The starting design is a 75-residue helical minibinder, modelled against a Rieske (2Fe-2S) protein from Gemmatimonadaceae.

Target: MHRATRRADGTAKYPIPAVDGATIDADNEVILVRTGGKVMAFALSCPHQRAMLKIKGGDTAFLCPKHKSEYRIDGEYIRGRATRSMDRRAITKDGRELVVDVDSVIQSDEDAAGWAAASVSV

Starting design: QPESLRERRRRLREEILRSRSPEELRALKGAEPDEARRTAFFYFLRRVIRRTEDPAVKARLKADLEELEREWDRQ

In silico complex, binder last:
């Protein structure tokens, strides 16, 4: 993800990633992930105490550096002090671009169905 | 007339920048209708602070945010 634009309405636009993987837009606090033919967007913050997550290799895709909570590439909780999976952002596809509401939060423990559905096919 | 989302976010940013205490930030957070919106408020507040260039305002808001976080994490 090279560049995102912030709209006045609290959205960020991204090109559809060409390859699978995760990229960070620190300014908007978004992690954008392409995996399994889908793209999803996450909050950059660990759901435990909001520390900025780090991208890792291997079976753990994301790690909280403060309390060592671990998450899969699709944001699913693996282990650690967190009590839920990574928070997702609302995402839609607008032609050849992805539109993320950078002020949205979908929490896996409060809206599991909405959390699972917060992705776009690519 | 109801406030648009864009107008609401501008107003909220202005209220954050004028805040002089953690109590004022707590009140803004408390006005959010549910936990997901309160979480979103923290992310928004952190972005406002990061984008603030006046060092005195940024330092004050950072200190107030840290107090608000300690309170939230104790609950």
């Amino acid at each position: 993800m090279h560049r995102a634009t912030r709209r006045a309405d609290g959205t960020a636009k991204y090109p559809i990633p060409a390859v699978d993987g995760a990229t960070i837009d620190a300014d908007n606090e978004v992690i954008l992930v392409r995996t399994g033919g889908k793209v999803m967007a996450f909050a950059l913050s660990c759901p435990h105490q909001r520390a900025m997550l780090k991208i890792k290799g291997g079976d753990t895709a994301f790690l909280c550096p403060k309390h060592k909570s671990e998450y899969r590439i699709d944001g699913e909780y693996i282990r650690g002090r967190a009590t839920r999976s990574m928070d997702r952002r609302a995402i839609t596809k607008d032609g050849r671009e992805l539109v993320v509401d950078v002020d949205s939060v979908i929490q896996s423990d409060e809206d599991a169905a909405g959390w699972a559905a917060a992705s776009v096919s690519v | 007339q109801p406030e648009s989302l864009r107008e609401r976010r501008r107003r909220l940013r202005e209220e954050i920048l004028r805040s002089r205490s953690p109590e004022e930030l707590r009140a803004l957070k408390g006005a959010e209708p549910d936990e997901a919106r309160r979480t979103a408020f923290f992310y928004f507040l952190r972005r406002v602070i990061r984008r603030t260039e006046d060092p005195a305002v940024k330092a004050r808001l950072k200190a107030d945010l840290e107090e608000l976080e300690r309170e939230w994490d104790r609950q």

The binder lays its third helix across the target. Ala36, Thr39, Ala40 and Tyr43 gather around target Val105, while Arg46, Arg47, Arg50 and Arg51 face a largely acidic patch including target Asp27, Glu29 and Asp103. From the first helix, binder Arg9 also reaches target Asp103. The target's own Arg50 meets binder Phe42 and, on the fourth helix, Glu69, Trp72 and Asp73.

All structures and binding outcomes here are computed estimates, and none has been measured. Each step mutates the parent, meaning the best design so far.

## Step 1: E14R

Is predicted binding better or worse with E14R? Better, and this variant becomes the parent. Position 14, on the first helix, makes no steady contact with the target as either glutamate or arginine, so the contacts do not explain the gain.

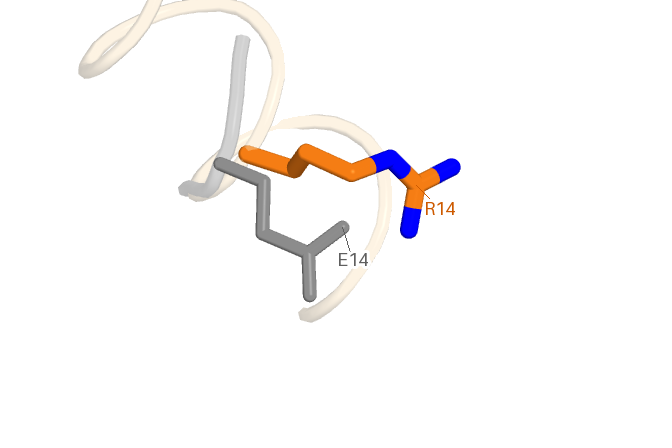
E14R, with no target residue near enough to draw; close-ups show old side chains gray, new ones orange and target residues blue. Each close-up shows one of several predicted models, with close polar atoms joined by dashes; only those that persist from model to model count as bonds in the text.

## Step 2: A36I, A40V, F42Y, R51K

After A36I, A40V, F42Y and R51K, does predicted binding go down? Yes, sharply, and no reliable pose emerges. Both parent alanines sit against target Val105, where branched side chains may not fit. The mutations also alter the ring beside target Arg50 and the arginine bonded to target Asp27 and Asn28, so no single cause stands out.

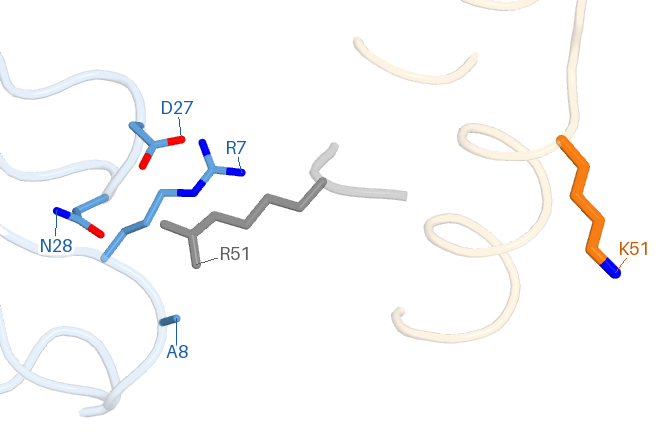
R51K overlaid on the parent's pose, with target Arg7, Ala8, Asp27 and Asn28.

## Step 3: F42R

What does F42R do to the modelled strength of the complex? It weakens it greatly, leaving the binder's placement uncertain. Phe42 rests against target Arg50. An aromatic ring is a good partner for arginine's flat, positive end, whereas another arginine probably repels it.

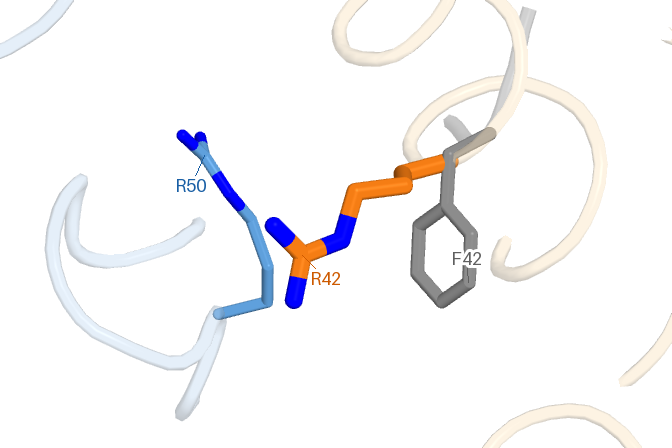
F42R beside target Arg50.

## Step 4: Y43F

Is binding expected to worsen or improve with Y43F? Neither, and the parent stays. Removing the hydroxyl costs a hydrogen bond to target Asp87, but the ring still lies against target Ala43, Ser45 and Val105 and now touches Arg89. The hydroxyl appears dispensable.

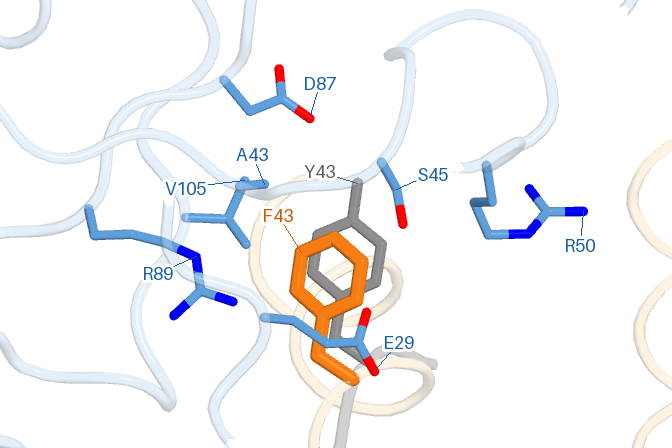
Y43F with target Glu29, Ala43, Ser45, Asp87 and Val105 among its neighbours.

## Step 5: T39I

Does predicted binding fall after T39I? Yes, steeply, with no dependable pose. Thr39 touches target Val105 and hydrogen-bonds to target Gln107. Isoleucine is larger and has no hydroxyl, which suggests a tight, partly polar site.

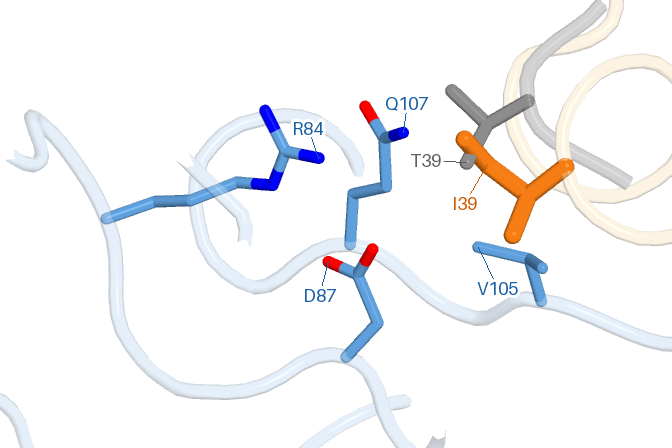
T39I overlaid on the parent's pose, with target Arg84, Asp87, Val105 and Gln107.

## Step 6: A36G

How does A36G affect the modelled complex? It weakens it severely, and the binder finds no convincing position. The methyl of Ala36 nestles against target Val105 and Gln107. Glycine removes that group and makes a helix more flexible, and either effect could matter.

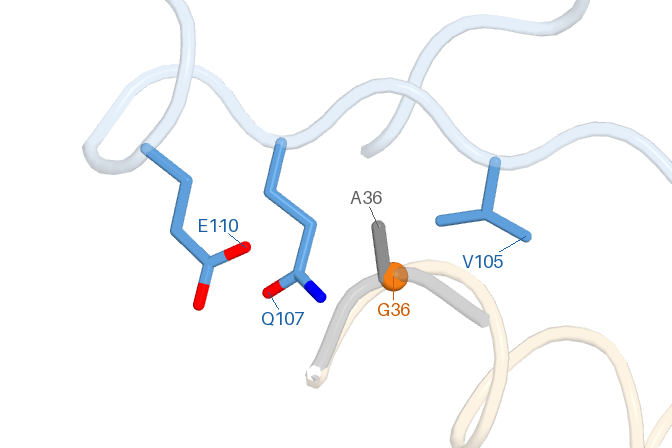
A36G near target Val105, Gln107 and Glu110.

## Step 7: R9Y, T39Y, R46K, W72D

Is predicted binding worse or better with R9Y, T39Y, R46K and W72D? Far worse, with no trustworthy pose. Tyrosine cannot keep Arg9's salt bridge to target Asp103, and it may crowd target Val105 at position 39. Lysine has fewer hydrogen-bond donors than Arg46, which engages target Glu29 and Ser45, and aspartate removes the ring against target Arg50. Any of these could contribute.

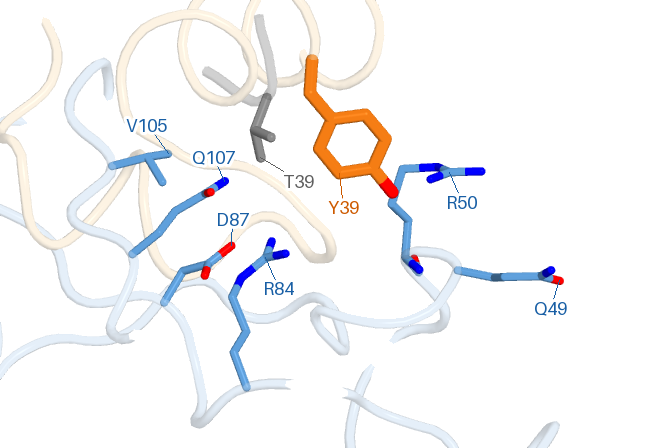
T39Y overlaid on the parent's pose, near target Asp87, Val105 and Gln107.

## Step 8: E35D, F44L, R47K, E69M

After E35D, F44L, R47K and E69M, does computed binding decline? Yes, greatly, and the pose is unresolved. Glu35 and Phe44 only graze the target, whereas Arg47 forms a salt bridge with target Asp103 and Glu69 with target Arg50. Reshaping the former pair and neutralizing the latter are plausible causes, though neither is tested alone.

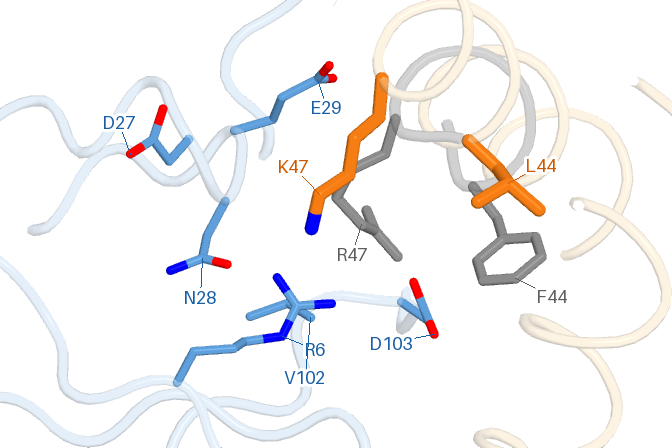
R47K and F44L near target Asn28, Glu29, Val102 and Asp103.

## Step 9: R6L, E35D, Y43L, E69D

What do R6L, E35D, Y43L and E69D do to the predicted strength of the complex? They strengthen it, and all four pass into the new parent. Asp35 hydrogen-bonds to target Gln107, while Thr39 loses its own bond to that residue. Leu43 gives up the tyrosine's contacts and leans on target Glu29, as binder Arg46 and Arg47 now do too.

Asp69 keeps the salt bridge to target Arg50, binder Asp73 gains one to target Lys66, and position 6 stays free of steady contacts. The shorter side chains may let the helices settle closer, but the credit belongs to the set.

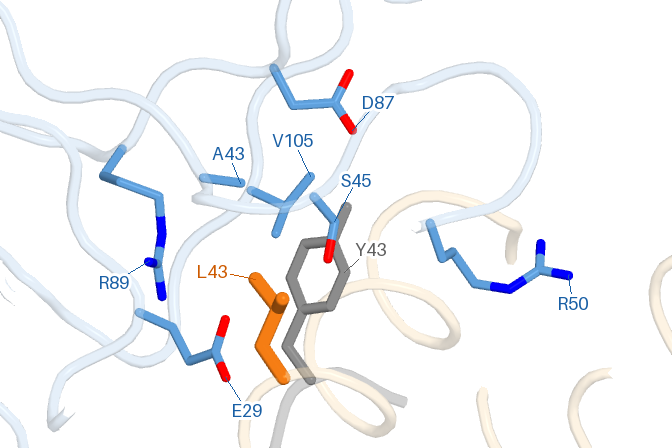
Y43L near target Glu29, Ala43, Ser45, Asp87 and Val105.

## Step 10: L6R, E32L, D35I, R51E

Do L6R, E32L, D35I and R51E make predicted binding better or worse? Much worse, and the pose shifts. Glu51 loses the arginine's bonds to target Asp27 and Asn28, bringing negative charge toward an acidic patch. Ile35 cannot keep the hydrogen bond to target Gln107, and loop position 32 stays out of contact. New salt bridges, including binder Arg6 to target Asp9, apparently fail to compensate.

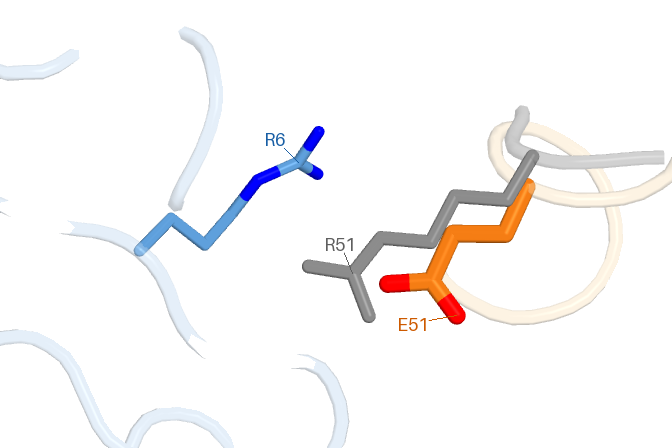
R51E near target Arg6, with the parent overlaid on the variant's pose.

## Step 11: F44H, R51I, D69L, D73N

Does modelled binding drop after F44H, R51I, D69L and D73N? Yes, it drops. Ile51 lets go of target Asp27 and Asn28, and His44 loses a faint touch on target Asp103. Leu69 and Asn73 still reach target Arg50, but the salt bridges to it and to Lys66 are gone. Neutral contacts seem an incomplete substitute for these charge pairs.

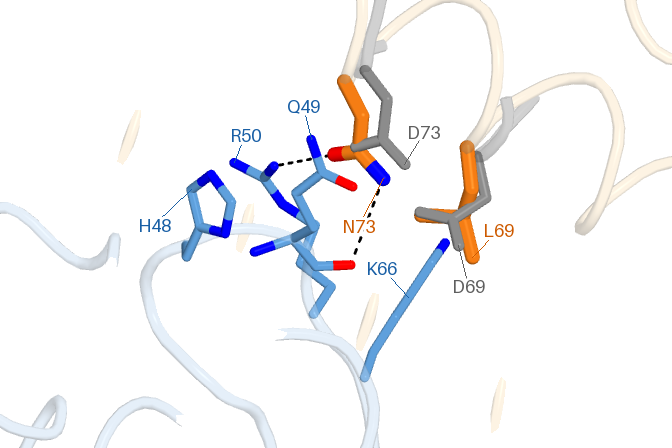
D73N and D69L with target His48, Gln49, Arg50 and Lys66.

## Step 12: L6Y, R9Y, D35Q, R46A

What happens to the computed complex with L6Y, R9Y, D35Q and R46A? It becomes far weaker, with no settled pose. Alanine cannot reproduce Arg46's salt bridge to target Glu29 or its hydrogen bonds to target Ser45 and the Arg50 backbone. Arg9's link to target Asp103 is removed too, and Asp35's link to target Gln107 is put at risk, so the blame cannot be divided.

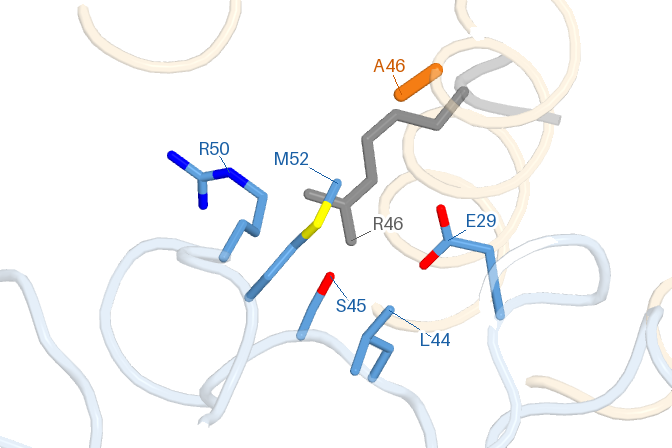
R46A overlaid on the parent's pose, near target Glu29, Ser45, Arg50 and Met52.

## Step 13: D35N, A36V, R37H, D73T

Is binding predicted to be worse or better with D35N, A36V, R37H and D73T? Far worse. Asn35 loses the bond to target Gln107, His37 loses the arginine's bond to the target Asp103 backbone, and Val36 no longer sits on target Val105. Thr73 hydrogen-bonds to target Arg50 but forms no salt bridges, and binder Trp72 slips off that arginine. Both ends of the interface appear to loosen.

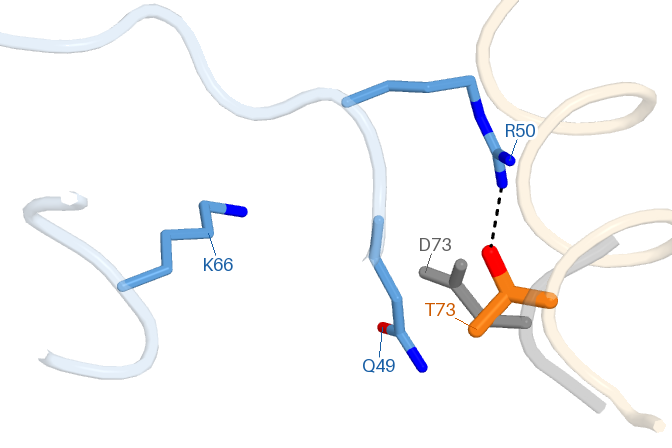
D73T with target Gln49, Arg50 and Lys66.

## Step 14: L6R, F42R, L43H, D73P

After L6R, F42R, L43H and D73P, does predicted binding go down? Yes, heavily, and no clear pose remains. F42R, damaging by itself in step 3, again sets a positive charge beside target Arg50. Proline also removes Asp73's charge and may distort the fourth helix, obscuring any effect of His43 near target Glu29.

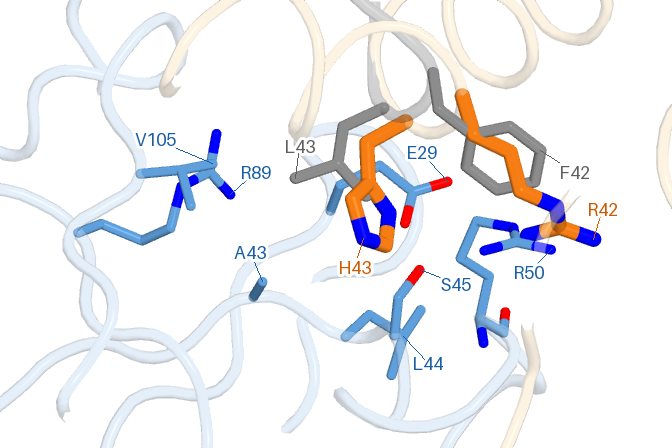
L43H and F42R overlaid on the parent's pose, near target Glu29, Ser45 and Arg50.

## Step 15: F42Y, L43E, R51D, D73H

What do F42Y, L43E, R51D and D73H do to modelled binding strength? They reduce it greatly, leaving the pose in doubt. In the parent's arrangement, Glu43 would face target Glu29 and Asp51 would face target Asp27, both probably repulsive pairings. His73 gives up the charge that suits target Arg50 and Lys66. The tyrosine's effect cannot be separated out.

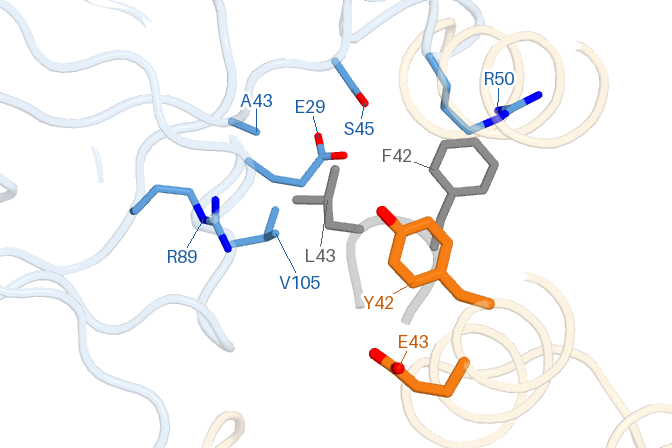
L43E and F42Y overlaid on the parent's pose, near target Glu29, Ser45 and Arg50.

## Step 16: D69P

Does D69P make expected binding better or worse? Much worse. Pro69 loses the salt bridge to target Arg50, and binder Asp73 loses its bridge to target Lys66. Proline lacks a backbone amide hydrogen, so a disturbed fourth helix may add to the cost of the missing charge.

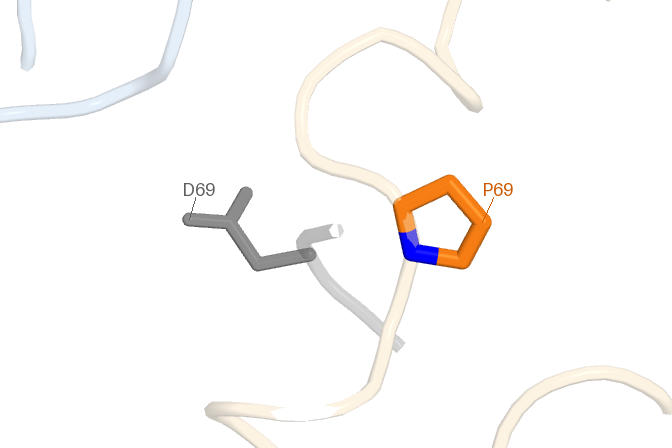
D69P, with the parent overlaid on the variant's pose and no target residue near enough to draw.

## Step 17: L6R, F42M, L43A, R51F

Does computed binding fall after L6R, F42M, L43A and R51F? Yes, by a wide margin, and the binder has no reliable placement. Met42 offers target Arg50 no ring, Ala43 has less reach toward target Glu29, and Phe51 cannot pair with target Asp27. These losses may compound one another.

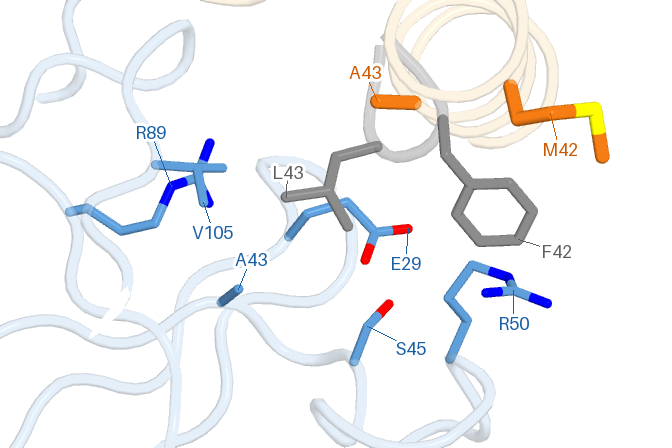
L43A and F42M overlaid on the parent's pose, near target Glu29, Ser45 and Arg50.

## What this target wants

The best design comes from step 9 and carries R6L, E14R, E35D, Y43L and E69D. It has a confidently modelled interface and is predicted to bind far better than the start.

Final design: QPESLLERRRRLRREILRSRSPEELRALKGAEPDDARRTAFFLFLRRVIRRTEDPAVKARLKADLEELDREWDRQ

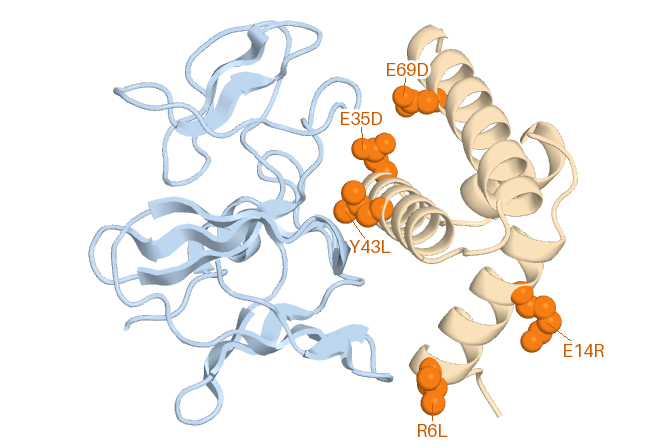
The final complex, with the target pale blue, the binder pale orange and side chains that differ from the start as orange spheres.

The predictions favor binder arginines at 9, 46, 47 and 51, alongside the unvaried 50, facing target Asp27, Glu29 and Asp103. Around target Arg50 and Lys66, they favor acidic residues at binder positions 69 and 73, with rings at Phe42 and Trp72. Against target Val105 they favor compact side chains, namely Ala36, Thr39 and Ala40. Binder position 43 accepts tyrosine or phenylalanine, and the best design combines leucine there with an Asp35 that bonds to target Gln107.

Much of this rests on grouped mutations. The clearest predicted warnings, each from a single mutation, are against glycine at 36, isoleucine at 39, arginine at 42 and proline at 69. More tentatively, the models advise against extra bulk beside target Val105, acids facing the acidic patch, and neutral replacements for the binder's salt-bridging residues.